User: The target is a lysozyme from Pseudomonadota.

Target sequence: MADFPWDQVVKDLSVFEGRFSYMYLDTVGCVTVGVGKMLPDAAAARKLPFVDRVTGSAATADDIANDFASVKKQTAGLLASKYKPFTKIDLPDTEIDKLLLAEAEDFDGQVRRNFSGYDDYPVDARRVILDMAFNLGMGGLLKFKKFKAAAEAHDWATAAAECKRGGIQQSRNDWAKNLLLEVAQAG

Starting nanobody, numbered sequentially along the chain: EVQLQASGGGFVQPGGSLRLSCAASGYPDSIKIMGWFRQAPGKEREFVSAIYLRREGYTYYADSVKGRFTISRDNSKNTVYLQMNSLRAEDTATYYCAPMPRYYEEGDPSEYDYWGQGTQVTVSS

This is the structural model for those sequences.
Amino acid sequence: MADFPWDQVVKDLSVFEGRFSYMYLDTVGCVTVGVGKMLPDAAAARKLPFVDRVTGSAATADDIANDFASVKKQTAGLLASKYKPFTKIDLPDTEIDKLLLAEAEDFDGQVRRNFSGYDDYPVDARRVILDMAFNLGMGGLLKFKKFKAAAEAHDWATAAAECKRGGIQQSRNDWAKNLLLEVAQAG
Amino acid sequence: EVQLQASGGGFVQPGGSLRLSCAASGYPDSIKIMGWFRQAPGKEREFVSAIYLRREGYTYYADSVKGRFTISRDNSKNTVYLQMNSLRAEDTATYYCAPMPRYYEEGDPSEYDYWGQGTQVTVSS
């Protein structure tokens, strides 16, 4: 049975958004983990099932608070990998995948409510729209009015011309455009 | 393409204030994080402040400006502001606004390089 390729979506988002098992600072100094999961305070971090990196045992609330504080006090603007030495606990890959999938499914539902005929769109077009929703949020995606109108009209060539996002990697924009162009050529 | 227009610079005495503006045009709200940077003559460009353009609105400041500068945004006008108070001679620089990635990794930073002309701030005694 051909289902929506959620595994591919999780893989794509991990690549484009970055994926880190340890807490790090994002470019604005917010503590972050997994695939772009912002942790506004230590209480948010305590809700996640971190494990000790060496032993694999469940991290205690104190372990989590200590890693959060250790990372939070560092200078922002370092390579994400430079924060790892300030941490002792990891979020397991299975938990990162679980959180990412839940968030992606939530965005899929939001897209469905806002894009007319979404369930009839080609799978690869839905992959692009979902990537845009995850990256921009629904509010940001809905400002792409020409893109939305093109998608609802199944005009994937115009959608490809209208999907460019500022402030992201060129490779991510190229991926989205090329995938939509492939959809247009298949029709 | 995205076009960023930094404005609001000028001459000011030490202890004075200025408000810089950064307006984005071109592509719709695809920019997720906006940063302010500055470059004094003969020095490297340095980070000043950043803001998330999403609802959480998290802000961050370089230690050298914390408590004196405030970054903010006007969602209705797609504009980011930098309110600079208690200005010092060392704040003299050309100020730039630019989009920022969510995290840094080794690679080609040119994908994110929208510096424009900037706006000059001069703090003179």

Advisor: All structures and binding outcomes here are predictions, with no measurements behind them.

User: What do Y27→I and D29→S do in the nanobody's CDR1?

Advisor: The modelled interaction gets stronger, and this mutant becomes the template. Y27 only grazes target K164, and I27 has no lasting contact. S29 gives up the aspartate's salt bridge to target K143 and just brushes L136. The contacts don't explain the gain.

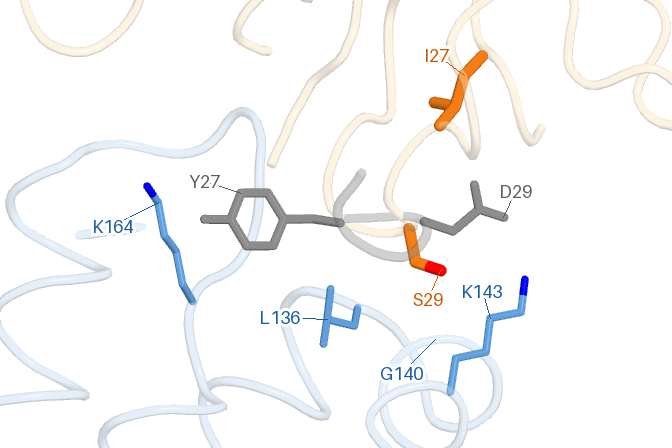
Y27→I and D29→S near target L136, K143 and K164, with old side chains gray, new ones orange and target residues blue. Here and below, any dashes link polar atoms that lie close in one sampled model; some don't hold up in repeat predictions, and the text doesn't count them.

User: What about I33→V in CDR1, Y58→F in CDR2 and Y104→M in CDR3?

Advisor: The calculation strongly disfavors them. In the template, I33 rests on target V28 and Y58 on target M38, while Y104 lies against target T27, G77 and L79 and makes a backbone hydrogen bond with A80. The mutant has no reliable pose, so no single change can be blamed.

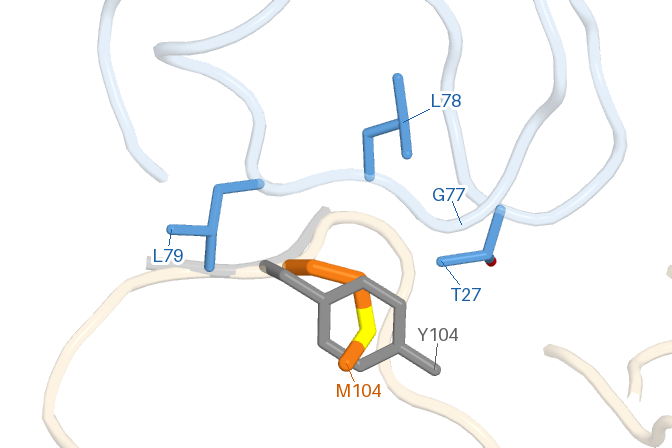
Y104→M beside target T27, G77 and L79.

User: And S29→D?

Advisor: This is expected to be a much stronger binder, and it is the new template. Where serine skims target L136, aspartate packs against L136, R165 and G166 and hydrogen-bonds to the G166 backbone. Only Y27→I now separates the design from the start, so isoleucine probably helps the loop settle with D29 here instead of at target K143.

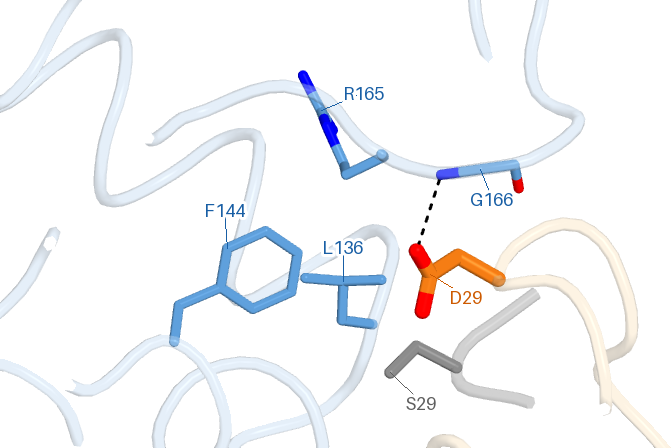
S29→D near target L136, R165 and G166, with the old binder laid onto the new pose.

User: How do D29→Y, S30→I and Y104→P fare?

Advisor: They are far inferior by the score, with no dependable pose. The template's D29 and S30 both hydrogen-bond to target G166, and S30 also touches G167 and I168. Bulkier residues may crowd this stretch, while proline lacks the backbone NH that Y104 may offer target A80.

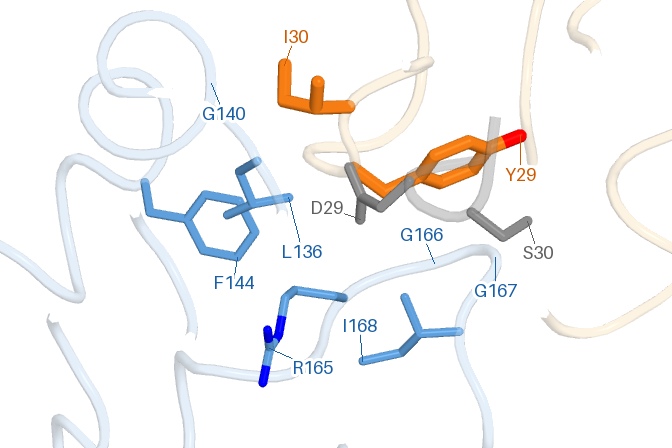
D29→Y and S30→I beside target L136, G166, G167 and I168.

User: What happens with I51→F in CDR2 and R102→H in CDR3?

Advisor: The pair is predicted to be helpful, and both carry forward. H102 keeps the arginine's backbone hydrogen bond with target T27 and adds packing against D26 and G36. Neither residue at 51 makes steady contact. The added packing could account for the gain, but so could an indirect effect of F51.

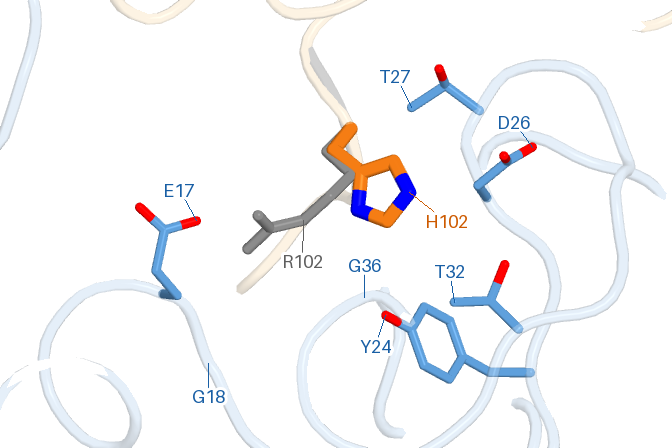
R102→H near target D26, T27 and G36.

User: What if the nanobody then takes H102→P?

Advisor: The modelled interaction gets much weaker. The backbone bond with target T27 survives, but the packing on D26 and G36 goes, and a few new contacts elsewhere don't compensate. Proline's rigid ring may also restrict the loop in a way that histidine and arginine do not.

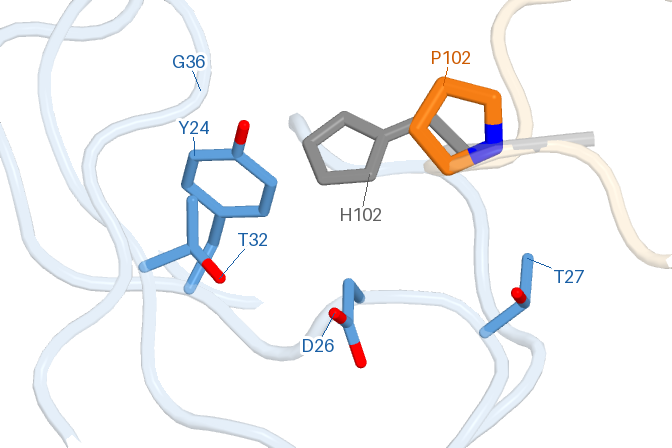
H102→P near target D26, T27 and G36.

User: How about I33→L with Y112→E in CDR3?

Advisor: That mutant is expected to be a far weaker binder, and its placement is uncertain. I33 sits against target V28, whereas Y112 has no steady contact in this template. Leucine's different branching may fit poorly, or glutamate may unsettle CDR3.

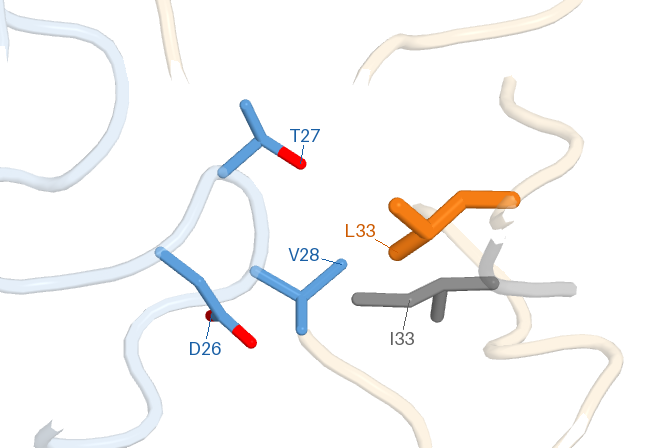
I33→L beside target D26, T27 and V28.

User: What does Y52→F do in CDR2?

Advisor: It is disfavored by the calculation. Y52 hydrogen-bonds to target D26 and packs against D26 and M38, while F52 keeps only the M38 contact. Since the two differ by just a hydroxyl, the bond to the carboxylate appears to matter, and a new one from nanobody Y60 to target G29 doesn't replace it.

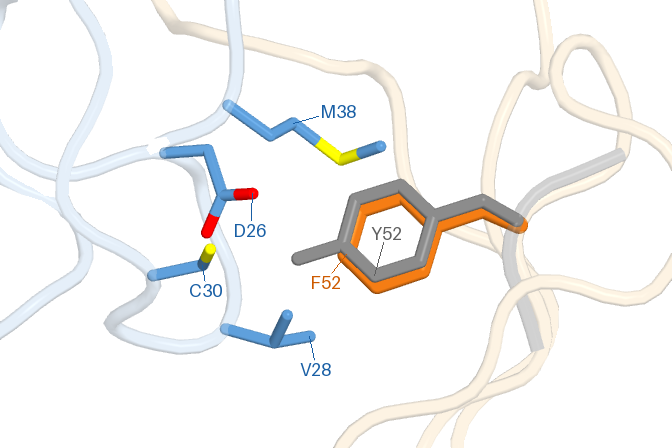
Y52→F near target D26 and M38.

User: And T59→M in CDR2 with P101→L in CDR3?

Advisor: They are predicted to be very harmful, leaving no trustworthy pose. T59 has no regular contact, but P101 rests on target T27 and hydrogen-bonds to it through its backbone. Proline may hold the loop in shape for that bond, though neither change is isolated.

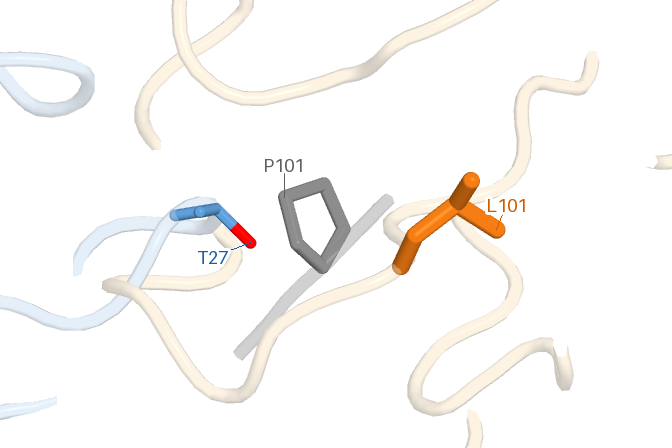
P101→L beside target T27, with the mutant laid onto the template's pose.

User: What comes of H102→P together with Y104→R?

Advisor: The calculation heavily disfavors the combination. P102 again loses the packing on target D26 and G36. R104 keeps the tyrosine's contacts with target G77, L79 and A80 and adds a hydrogen bond to G77, but leaves T27. Nanobody R55 also loses its salt bridge to target E103. P102 is costly even alone, so this says little about R104.

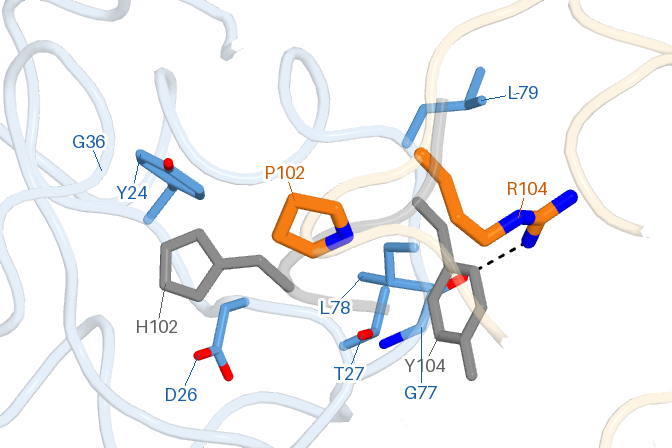
H102→P and Y104→R near target D26, T27, G36, G77 and L79.

User: What about K32→M in CDR1?

Advisor: A much weaker binder is expected. K32 hydrogen-bonds to the backbone of target N135, while methionine only grazes E17 and N135. The two side chains have similar reach, which suggests that the charged amine is what this site needs.

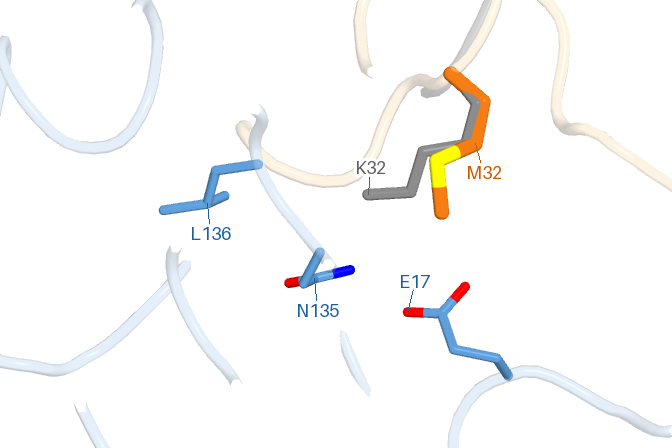
K32→M near target E17, N135 and L136.

User: How do Y58→T, H102→R and, also in CDR3, E105→Y turn out?

Advisor: The mutant is superior by the score and becomes the template. T58 keeps the packing on target M38. R102 trades histidine's packing for a salt bridge with target D26 and further hydrogen bonds to T27 and G36. Where E105 merely brushes target L79, Y105 lies against E17, G18 and F20 and hydrogen-bonds to Q169 and the F16 backbone. Nanobody Y103 shifts from target F20 onto Y24, D26 and G36. Both CDR3 changes plausibly contribute, but their shares are unknown.

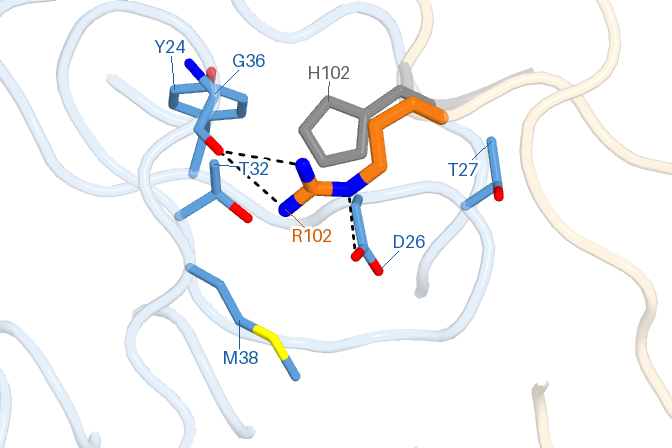
H102→R near target D26, T27 and G36.

User: What do Y52→L and L53→V do in CDR2?

Advisor: They make the modelled interaction far weaker. L52 loses both the hydrogen bond to target D26 and the packing on M38, and V53 loses a faint touch on target L136. Nanobody A50, Y60 and P101 shed contacts too. This fits a need for tyrosine at 52, although V53 may add to the cost.

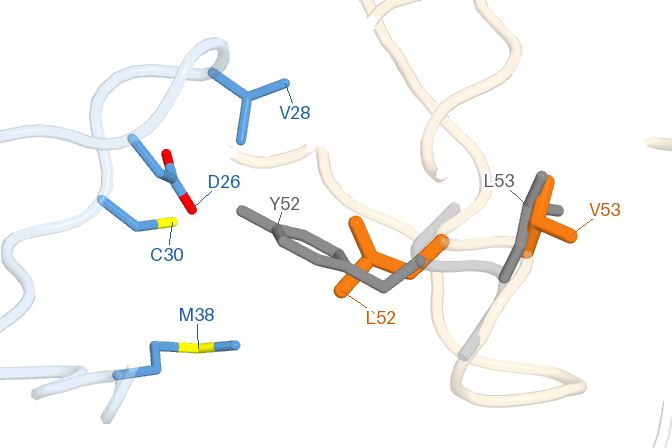
Y52→L and L53→V near target D26, V28 and M38.

User: And S30→H with Y105→Q?

Advisor: These are predicted to be highly harmful. H30 keeps serine's contacts and adds a hydrogen bond to target G167. Q105, however, abandons target F16, E17, G18, F20 and Q169 and only skims L79, while nanobody Y103 leaves target D26 and G36. Losing the ring at 105 is the likelier cause.

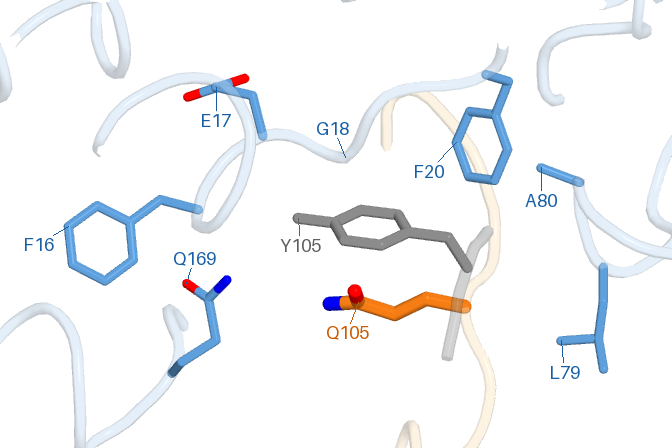
Y105→Q near target F16, E17, F20, L79 and Q169.

User: What about Y52→T and Y103→H?

Advisor: The mutant is far inferior by the score and finds no convincing pose. In the template, Y52 hydrogen-bonds to target D26, and Y103 packs on target Y24, D26 and G36 while bonding to the E17 backbone. The shorter replacements may fail to reach these partners.

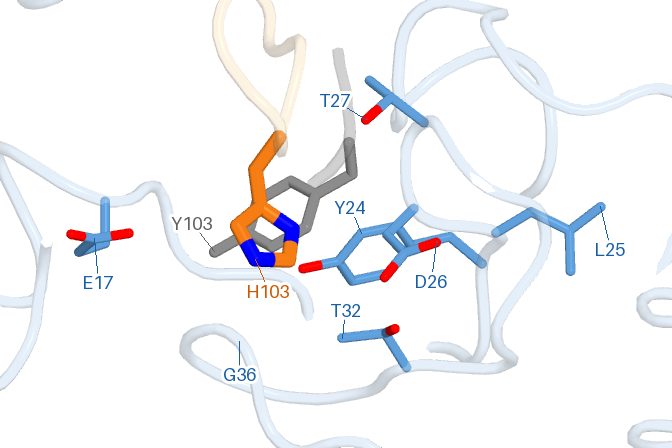
Y103→H near target E17, Y24, D26 and G36.

User: How does the nanobody take T59→I, Y104→F and D108→Y?

Advisor: The calculation strongly disfavors this set. F104 preserves the tyrosine's contacts, and I59 loses only a light touch on target M38. Y108 gives up the aspartate's packing on target Q169 and barely reaches G167, while nanobody D29 loses its packing on target L136, R165 and G166. A bulky ring at 108 may displace CDR1, but that is not isolated.

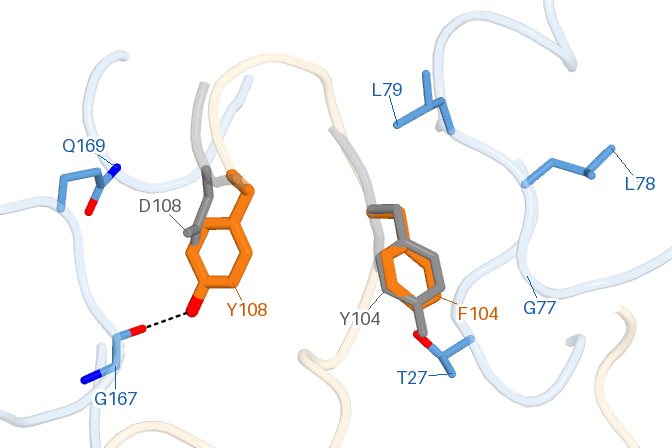
Y104→F and D108→Y near target T27, L79, G167 and Q169.

User: What happens with K32→F, M100→T and Y103→T?

Advisor: The expected result is a much weaker binder. F32 loses the hydrogen bond to target N135, as methionine does. T100 swaps packing on target T27 for a hydrogen bond. T103 retains only target Y24, losing E17, D26 and G36, and nanobody D29 again loses packing. The missing lysine and tyrosine probably outweigh the new bonds.

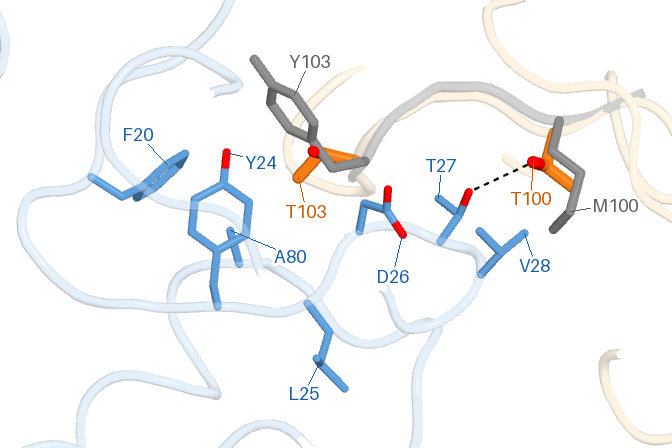
M100→T and Y103→T near target Y24, D26 and T27.

User: Which design is best overall?

Advisor: The template carrying Y27→I, I51→F, Y58→T and E105→Y, with D29 and R102 restored. It has a confidently modelled interface and is predicted to bind much more strongly than the start.

Its sequence: EVQLQASGGGFVQPGGSLRLSCAASGIPDSIKIMGWFRQAPGKEREFVSAFYLRREGTTYYADSVKGRFTISRDNSKNTVYLQMNSLRAEDTATYYCAPMPRYYYEGDPSEYDYWGQGTQVTVSS

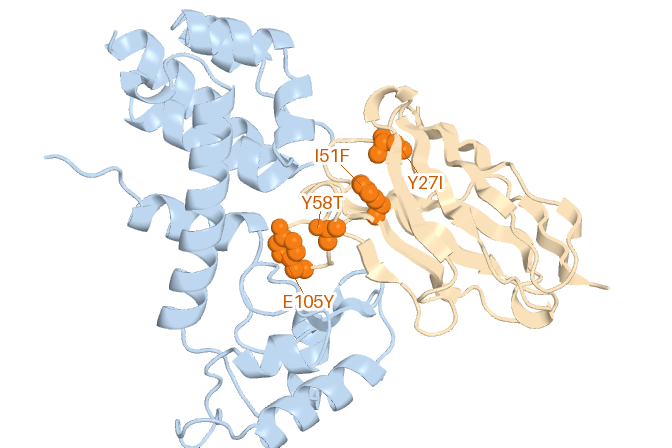
The whole final complex, with the target pale blue, the nanobody pale orange and side chains that differ from the start as orange spheres.

User: What does this target want from a binder?

Advisor: The predictions favor polar groups that reach specific partners: the nanobody's aspartate 29 at target G166, helped indirectly by isoleucine 27, its lysine 32 at the target N135 backbone, and the hydroxyl of its tyrosine 52 at target D26. Single changes support each of these.

In CDR3 they favor arginine or histidine at 102, beside target D26 and T27. With less certainty, since the evidence comes from combined changes, they favor proline at 101 and tyrosines at 103, 104 and 105, covering the target around E17 to F20, Y24 to T27 and G77 to A80. Nanobody I33 supplies hydrophobic packing on target V28. Nanobody R54 and R55 form salt bridges with target E103, and R55 also with D106, though no mutant tests them.

The predictions argue against proline at 102 and against stripping the polar groups from 29, 32 or 52. They also suggest avoiding smaller residues at 103 and 105 and extra bulk at 29 or 108.